# Design review: a minibinder for an Xre family DNA binding protein

A lone tryptophan marks the site on this bacterial Xre family DNA binding protein, sitting in a loop that leads from a helix into a short strand. The binder is a 68-residue miniprotein. Every structure and outcome here reflects a computational prediction of the interface, and none is a laboratory measurement.

Target sequence: MDKAKRKRLEARGWRIGMASEFLGLNPEEAALVEMKVRLSQALRARREARGLSQVALAKRLRSSQSRVAKMEAADQTVSIDLLLRGLVMLGATPRDIGKVLGRNSGVAA

Starting binder sequence: SLNFAELTFYFKPDGTEAEIRKPGGLPFSDEDVRAVAQLLFNRGFPPREPLAKEEDEYGPFLRARFVR

Predicted starting complex, target first:
Amino acid sequence: MDKAKRKRLEARGWRIGMASEFLGLNPEEAALVEMKVRLSQALRARREARGLSQVALAKRLRSSQSRVAKMEAADQTVSIDLLLRGLVMLGATPRDIGKVLGRNSGVAA
Amino acid sequence: SLNFAELTFYFKPDGTEAEIRKPGGLPFSDEDVRAVAQLLFNRGFPPREPLAKEEDEYGPFLRARFVR
């Protein structure tokens, strides 16, 4: 970013790079992770709006609190299918899901 | 708006800390902070504490701290 800060940090051994370099993401993978993050945020929002704890949601999903926590964190072990199942269980329609995935990041504010 | 591919990471050599910045020094909304945290979790770099919004002479950034 700033040339002077970059030089100072590099002199101290800091590494500077893009998400692809540090996180192992090509552009296609970055897009998929972004979609997973959006679904995870929507799941948390729906759970909270219904006043459910993670434990209560886990019971409804026949799962565990730890698994729900990973779902809401967009953990790499959580599939998009599992997130969709959670959203549908909490009343999301295909239209609701489409809005979440299609949201323009500049418009959502 | 947040595009993960455009984020710049400044990563400490021991792997315990990173600073994350948007192009052009743009600020992070609360939604952006959650998204960056989720990105880190997804990619195997779970932060050990909530991400901190900070600002220095070069602009706003997020600080992430990790378990070594």
């Amino acid at each position: 970013m700033d040339k002077a800060k970059r030089k100072r940090l590099e002199a101290r051994g800091w590494r500077i790079g893009m998400a692809s370099e540090f996180l192992g993401l090509n552009p296609e993978e970055a897009a998929l992770v972004e979609m997973k993050v959006r679904l995870s945020q929507a799941l948390r929002a729906r759970r909270e709006a219904r006043g459910l704890s993670q434990v209560a949601l886990a019971k409804r999903l026949r799962s565990s609190q730890s698994r729900v926590a990973k779902m809401e964190a967009a953990d790499q072990t959580v599939s998009i299918d599992l997130l969709l199942r959670g959203l549908v269980m909490l009343g999301a329609t295909p239209r609701d899901i489409g809005k979440v995935l299609g949201r323009n990041s500049g418009v959502a504010a | 708006s947040l595009n993960f591919a455009e984020l710049t990471f400044y990563f400490k050599p021991d792997g315990t800390e990173a600073e994350i910045r948007k192009p052009g020094g743009l600020p992070f909304s609360d939604e952006d902070v959650r998204a960056v945290a989720q990105l880190l979790f997804n990619r195997g770099f779970p932060p050990r504490e909530p991400l901190a919004k900070e600002e220095d002479e070069y602009g706003p950034f997020l600080r992430a701290r990790f378990v070594r």

Round 1. Y10I and F11W, in the binder's first strand, together outperform the starting design in silico. The start has no reliable placement on the target, whereas Ile10 now lies against target Met1, Trp14 and Ile16. Trp11 forms a backbone hydrogen bond with target Arg15 and covers Arg15, Ile16, Gly17, Glu21 and Phe22. Its broad indole plausibly steadies the strand pairing, though neither replacement is tested alone. This variant becomes the current lead.

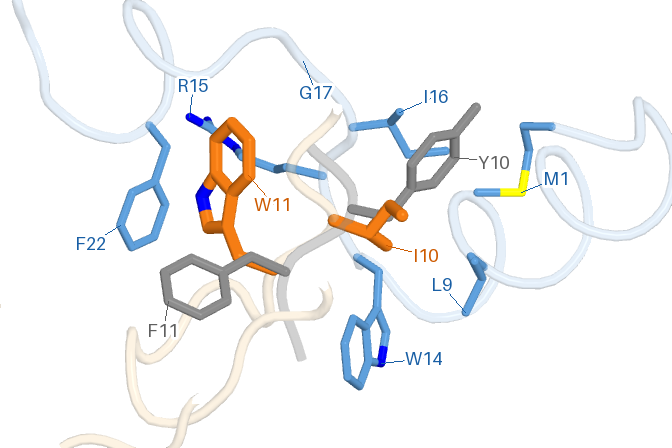
Y10I and F11W near target Trp14, Arg15, Ile16 and Phe22, with old side chains gray, new ones orange and target residues blue. Each close-up shows one of several predicted models, with close polar atoms joined by dashes; the discussion ignores those that don't recur across predictions.

Round 2. With F4E and F9M, the design underperforms the current lead in silico by a wide margin. In the lead, loop residue Phe4 touches target Ala19 and Val33, while first-strand Phe9 pairs its backbone with target Gly17 and rests on Ala19 and Phe22. The variant cannot be placed with confidence. A charge beside nonpolar surface, the loss of a flat ring at position 9, or both could be responsible.

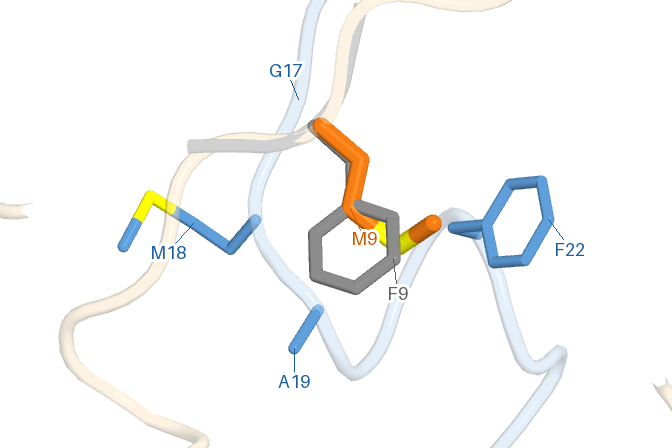
F9M near target Gly17, Ala19 and Phe22, with the variant laid onto the earlier design's pose.

Round 3. The loop replacements E6S and K12P leave computed performance about level. Glu6 only grazes target Met18 and Ser105, and Ser6 makes no lasting contact, so there seems little to lose. Proline at 12 leans on target Trp14 as lysine does, suggesting that this contact needs no positive charge. Neither replacement is kept.

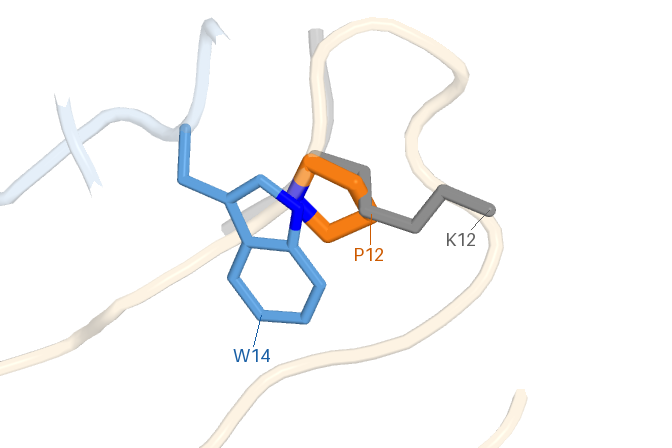
K12P beside target Trp14.

Round 4. I10Y and F45R outperform the current lead in silico, and both carry forward. Tyrosine, the starting residue at 10, keeps target Trp14 and Ile16 and trades Met1 for Leu9. In a binder loop, Arg45 meets target Phe22 and Leu23 as phenylalanine did, presumably through its hydrocarbon stem. Binder Phe4 and Gln38 also gain target Val37, and Glu19 gains Trp14, while Leu7 loses a backbone bond to Ala19. The credit cannot be divided between the two replacements.

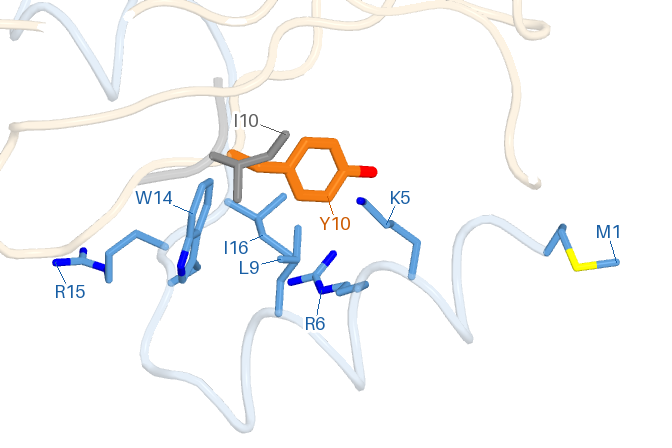
I10Y among target Met1, Leu9, Trp14 and Ile16.

Round 5. F41A, in the binder's first helix, roughly matches the current lead in silico. Phe41 sits against target Ala73, whereas alanine only brushes Ala73 and Gln76. The ring appears to add little here, and the lead stays as it is.

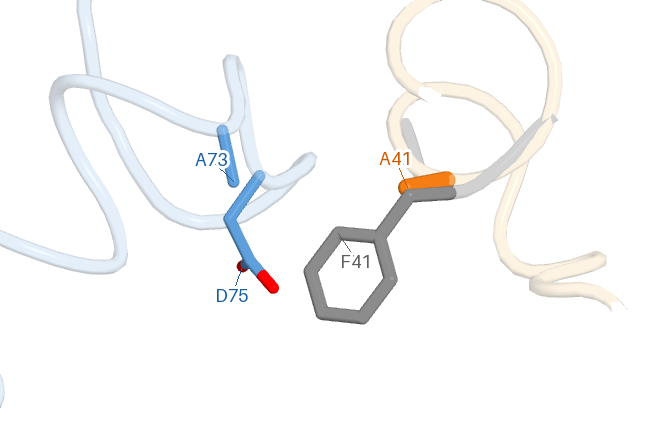
F41A near target Ala73 and Asp75.

Round 6. Combining P13S with Q38Y gives a design that underperforms in silico. Loop residue Pro13 rests on target Gly13, which serine hardly reaches. On the helix, Tyr38 retains glutamine's contacts with target Val37, Ala73 and the Glu72 backbone but lacks its hydrogen bond to Gln41. Binder Arg43 also leaves target Val33. The missing bond or a more flexible loop may explain the decline, and both replacements are dropped.

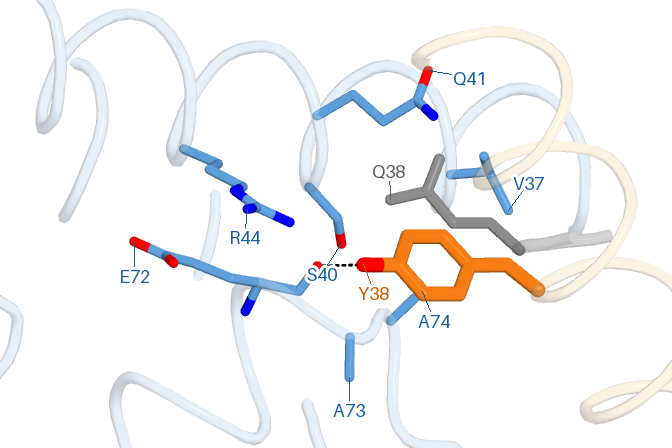
Q38Y facing target Val37, Gln41, Glu72 and Ala73.

Round 7. Y10M and W11E underperform the current lead in silico. Met10 reaches target Met1, Leu9 and Ile16 but gives up Trp14. Glu11 keeps the backbone bond to target Arg15, yet of tryptophan's broad packing surface only Phe22 remains. Other contacts come and go. The strand pairing survives, which suggests that aromatic coverage of the target strand matters in its own right.

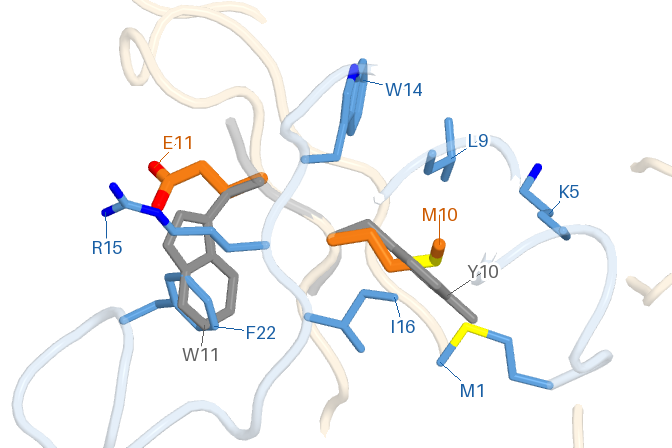
Y10M and W11E beside target Leu9, Trp14, Arg15, Ile16 and Phe22.

Round 8. A variant carrying F9P and R21A underperforms severely in silico, with no dependable docking arrangement. Proline has no backbone amide hydrogen and fits strands poorly, so it probably disrupts the pairing of Phe9 with target Gly17. Arg21, in the binder's second strand, lies against target Lys5 despite their shared charge. Any benefit or cost of removing it is hidden in the joint result.

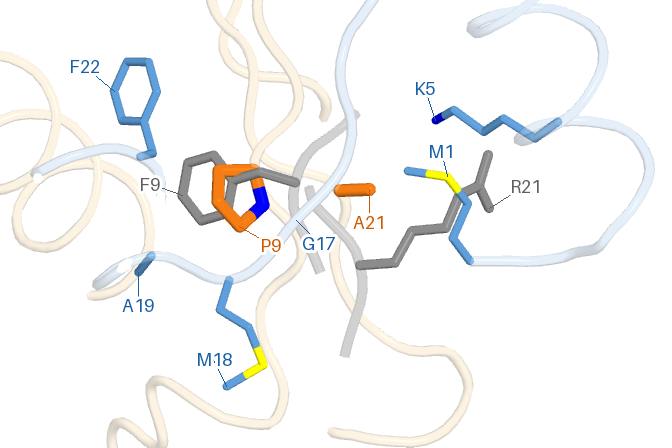
F9P and R21A with target Lys5, Gly17, Ala19 and Phe22.

Round 9. A18K and R43W heavily underperform the current lead in silico. Second-strand Ala18 ordinarily touches target Phe22, and helix residue Arg43 lies along target Leu23, Leu25 and Val33. Both replacements add bulk at this hydrophobic patch, and lysine brings a charge close to Phe22. Crowding is a reasonable guess, but the variant yields no trustworthy complex to inspect.

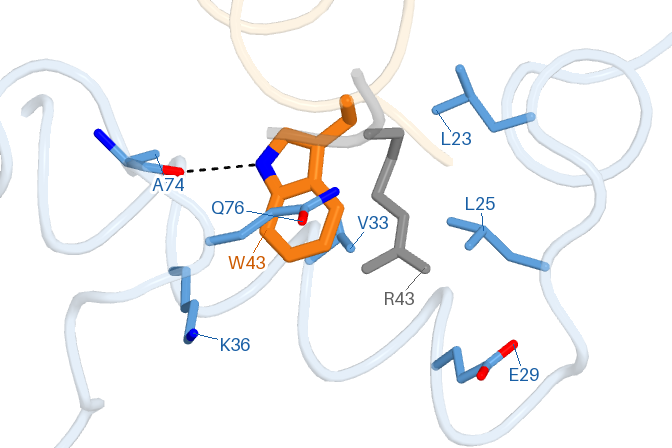
R43W near target Leu23, Leu25, Glu29 and Val33.

Round 10. With K12H and R34K, the binder underperforms in silico. Histidine preserves the loop's contact with target Trp14. On the helix, Arg34 lies against target Arg44, while Lys34 finds no steady partner. Binder Gln38 also loses target Val37 and its hydrogen bond to Gln41, and Phe4 loses Glu34. Arginines can stack despite their like charges, so Arg34 may help seat the helix, although histidine's part is unresolved.

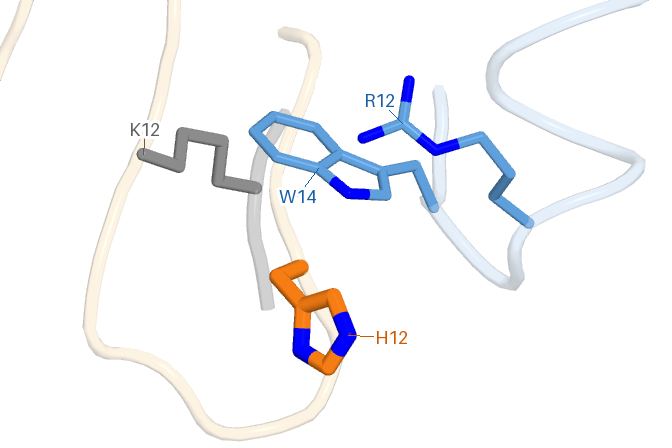
K12H beside target Arg12 and Trp14.

Round 11. W11L paired with A35W underperforms by a large margin in silico, leaving the binder's position uncertain. Leucine is unlikely to span the surface that Trp11 covers from target Arg15 to Phe22. Helix residue Ala35 just skims target Val37 and Gln41, and that gap may be too narrow for an indole. Either replacement could account for the result.

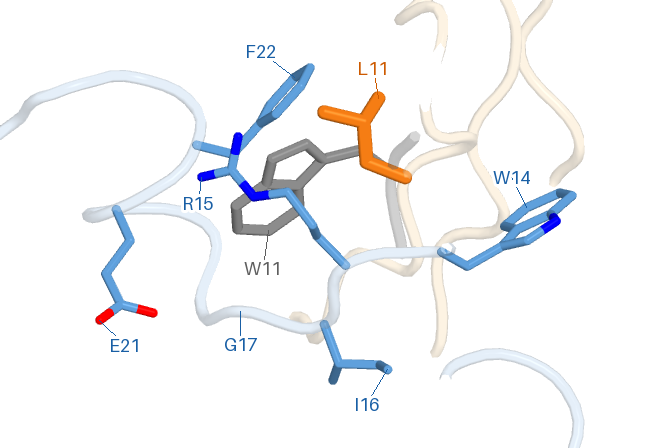
W11L over target Arg15, Ile16, Gly17, Glu21 and Phe22.

Round 12. T8Y and E31H perform on a par with the current lead in silico. First-strand Thr8 has only glancing contact with target Ile16 and Gly17, whereas tyrosine reaches Met18. Helix residue Glu31 bonds to target Gln41 through its backbone; histidine also bonds to Gln41 and packs against it and Ala109. Binder Leu40 gains target Leu23, but Leu39 and Arg43 lose Val33, so the changes may cancel. The pair is not retained.

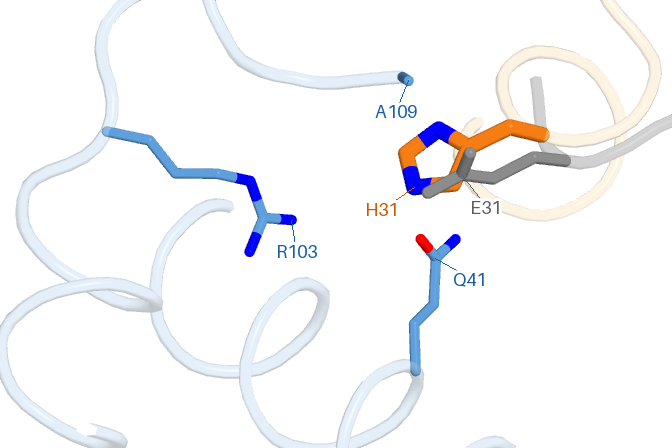
E31H near target Gln41, Arg103 and Ala109.

Round 13. F9Y and N42A outperform in silico and enter the current lead. Tyr9 keeps phenylalanine's contacts and adds target Met18. On the helix, Asn42 touches target Val33 and hydrogen-bonds to the Ala74 backbone; alanine instead sits against Ala74 and bonds backbone to backbone. Binder Arg43 exchanges target Val33 for a salt bridge with Glu29 and bonds to the Leu23 and Gly24 backbones. A smaller residue at 42 may let the helix settle closer, but this round does not isolate it.

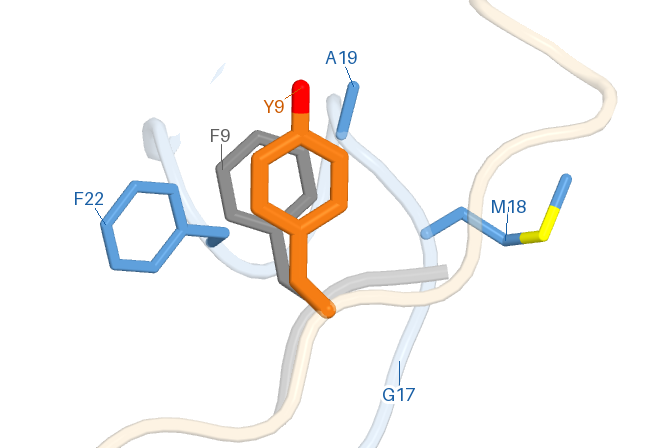
F9Y against target Gly17, Met18, Ala19 and Phe22.

Round 14. E19Q makes no appreciable difference in silico. This second-strand position stays on target Trp14, while its salt bridge to Lys5 becomes a hydrogen bond. Binder Tyr10 and Tyr58 pick up target Arg6 and Ala4, respectively. A neutral polar partner for Lys5 seems adequate, though the lead retains glutamate.

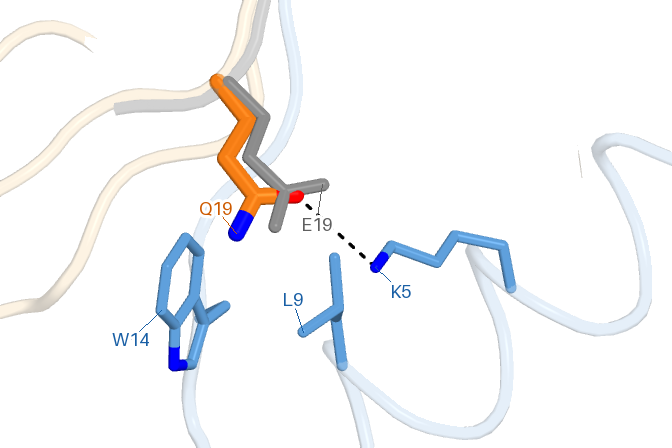
E19Q with target Lys5, Leu9 and Trp14.

Round 15. Together, F41A and R43A outperform the current lead in silico and are adopted. Position 41 loses its contact with target Asp75 but keeps a backbone bond to Gln76. Ala43 gives up arginine's polar bonds and target Leu25, touching Leu23 and Val33. Binder Phe4 regains target Glu34, while Tyr9 loses Met18 and Leu39 loses Leu23. These contacts do not readily explain the gain. The neutral result for F41A in round 5 points toward R43A or the combination, but the surroundings have since changed.

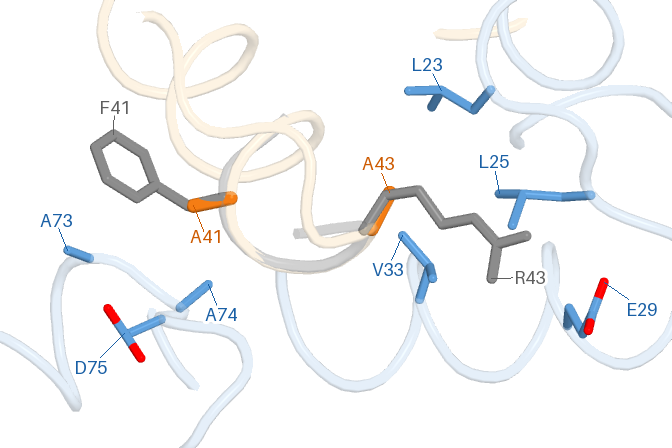
R43A and F41A near target Leu23, Glu29, Val33 and Asp75.

Round 16. Y9F outperforms the current lead in silico and is kept. Both rings rest on target Ala19 and Phe22, with the same backbone bond to Gly17. Binder Leu39 recovers target Leu23, Ala43 loses Val33, and Tyr58 shifts from Met1 to Asp2. The hydroxyl may be unwelcome at this nonpolar spot, though the contacts at 9 show no difference. The result also hints that N42A drives the gain in round 13.

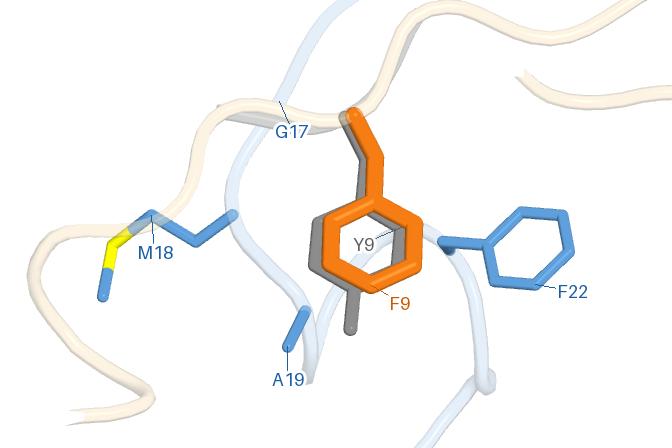
Y9F beside target Gly17, Ala19 and Phe22.

The best design of the series is the one from round 16, which far outperforms the start in silico and has a confidently predicted interface. It differs from the start by F11W, F41A, N42A, R43A and F45R.

Final binder sequence: SLNFAELTFYWKPDGTEAEIRKPGGLPFSDEDVRAVAQLLAAAGRPPREPLAKEEDEYGPFLRARFVR

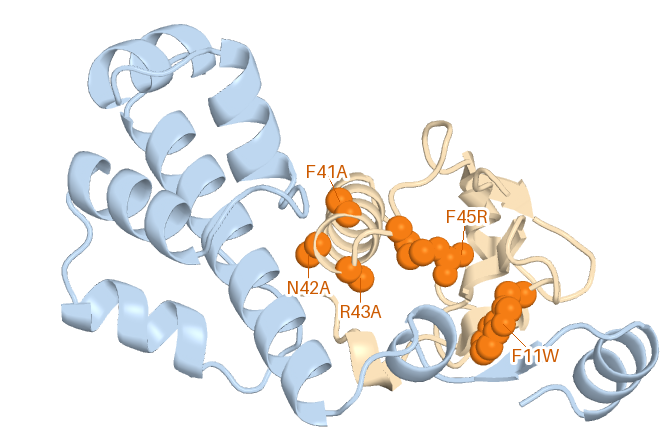
The whole final complex, with the target pale blue, the binder pale orange and side chains that differ from the start as orange spheres.

The predictions favor a binder strand that pairs with target Arg15 and Gly17 and carries a run of aromatic side chains. Phe9 covers target Ala19 and Phe22, Tyr10 covers Leu9, Trp14 and Ile16, and Trp11 stretches across the target strand to Phe22. Beside them, binder position 19 can offer target Lys5 either an acid or an amide.

On the binder's helix, the predictions favor Gln38, for hydrogen bonds to target Gln41 and Glu72, and alanines at 41 to 43, where the backbone meets target Gln76 and Ala74 and Ala43 touches Leu23. Binder Ala18, Leu39, Arg45 and Phe66 complete the cover over target Phe22 and Leu23, while Phe4 and Arg34 rest on target Val37 and Arg44.

The replacements to avoid, all inferred from paired changes, are those that strip the aromatic rings at 4, 9 or 11, put proline in the pairing strand, add bulk at 18, 35 or 43, or disturb Arg34 and Gln38. An added contact or salt bridge does not by itself signal a better predicted interface.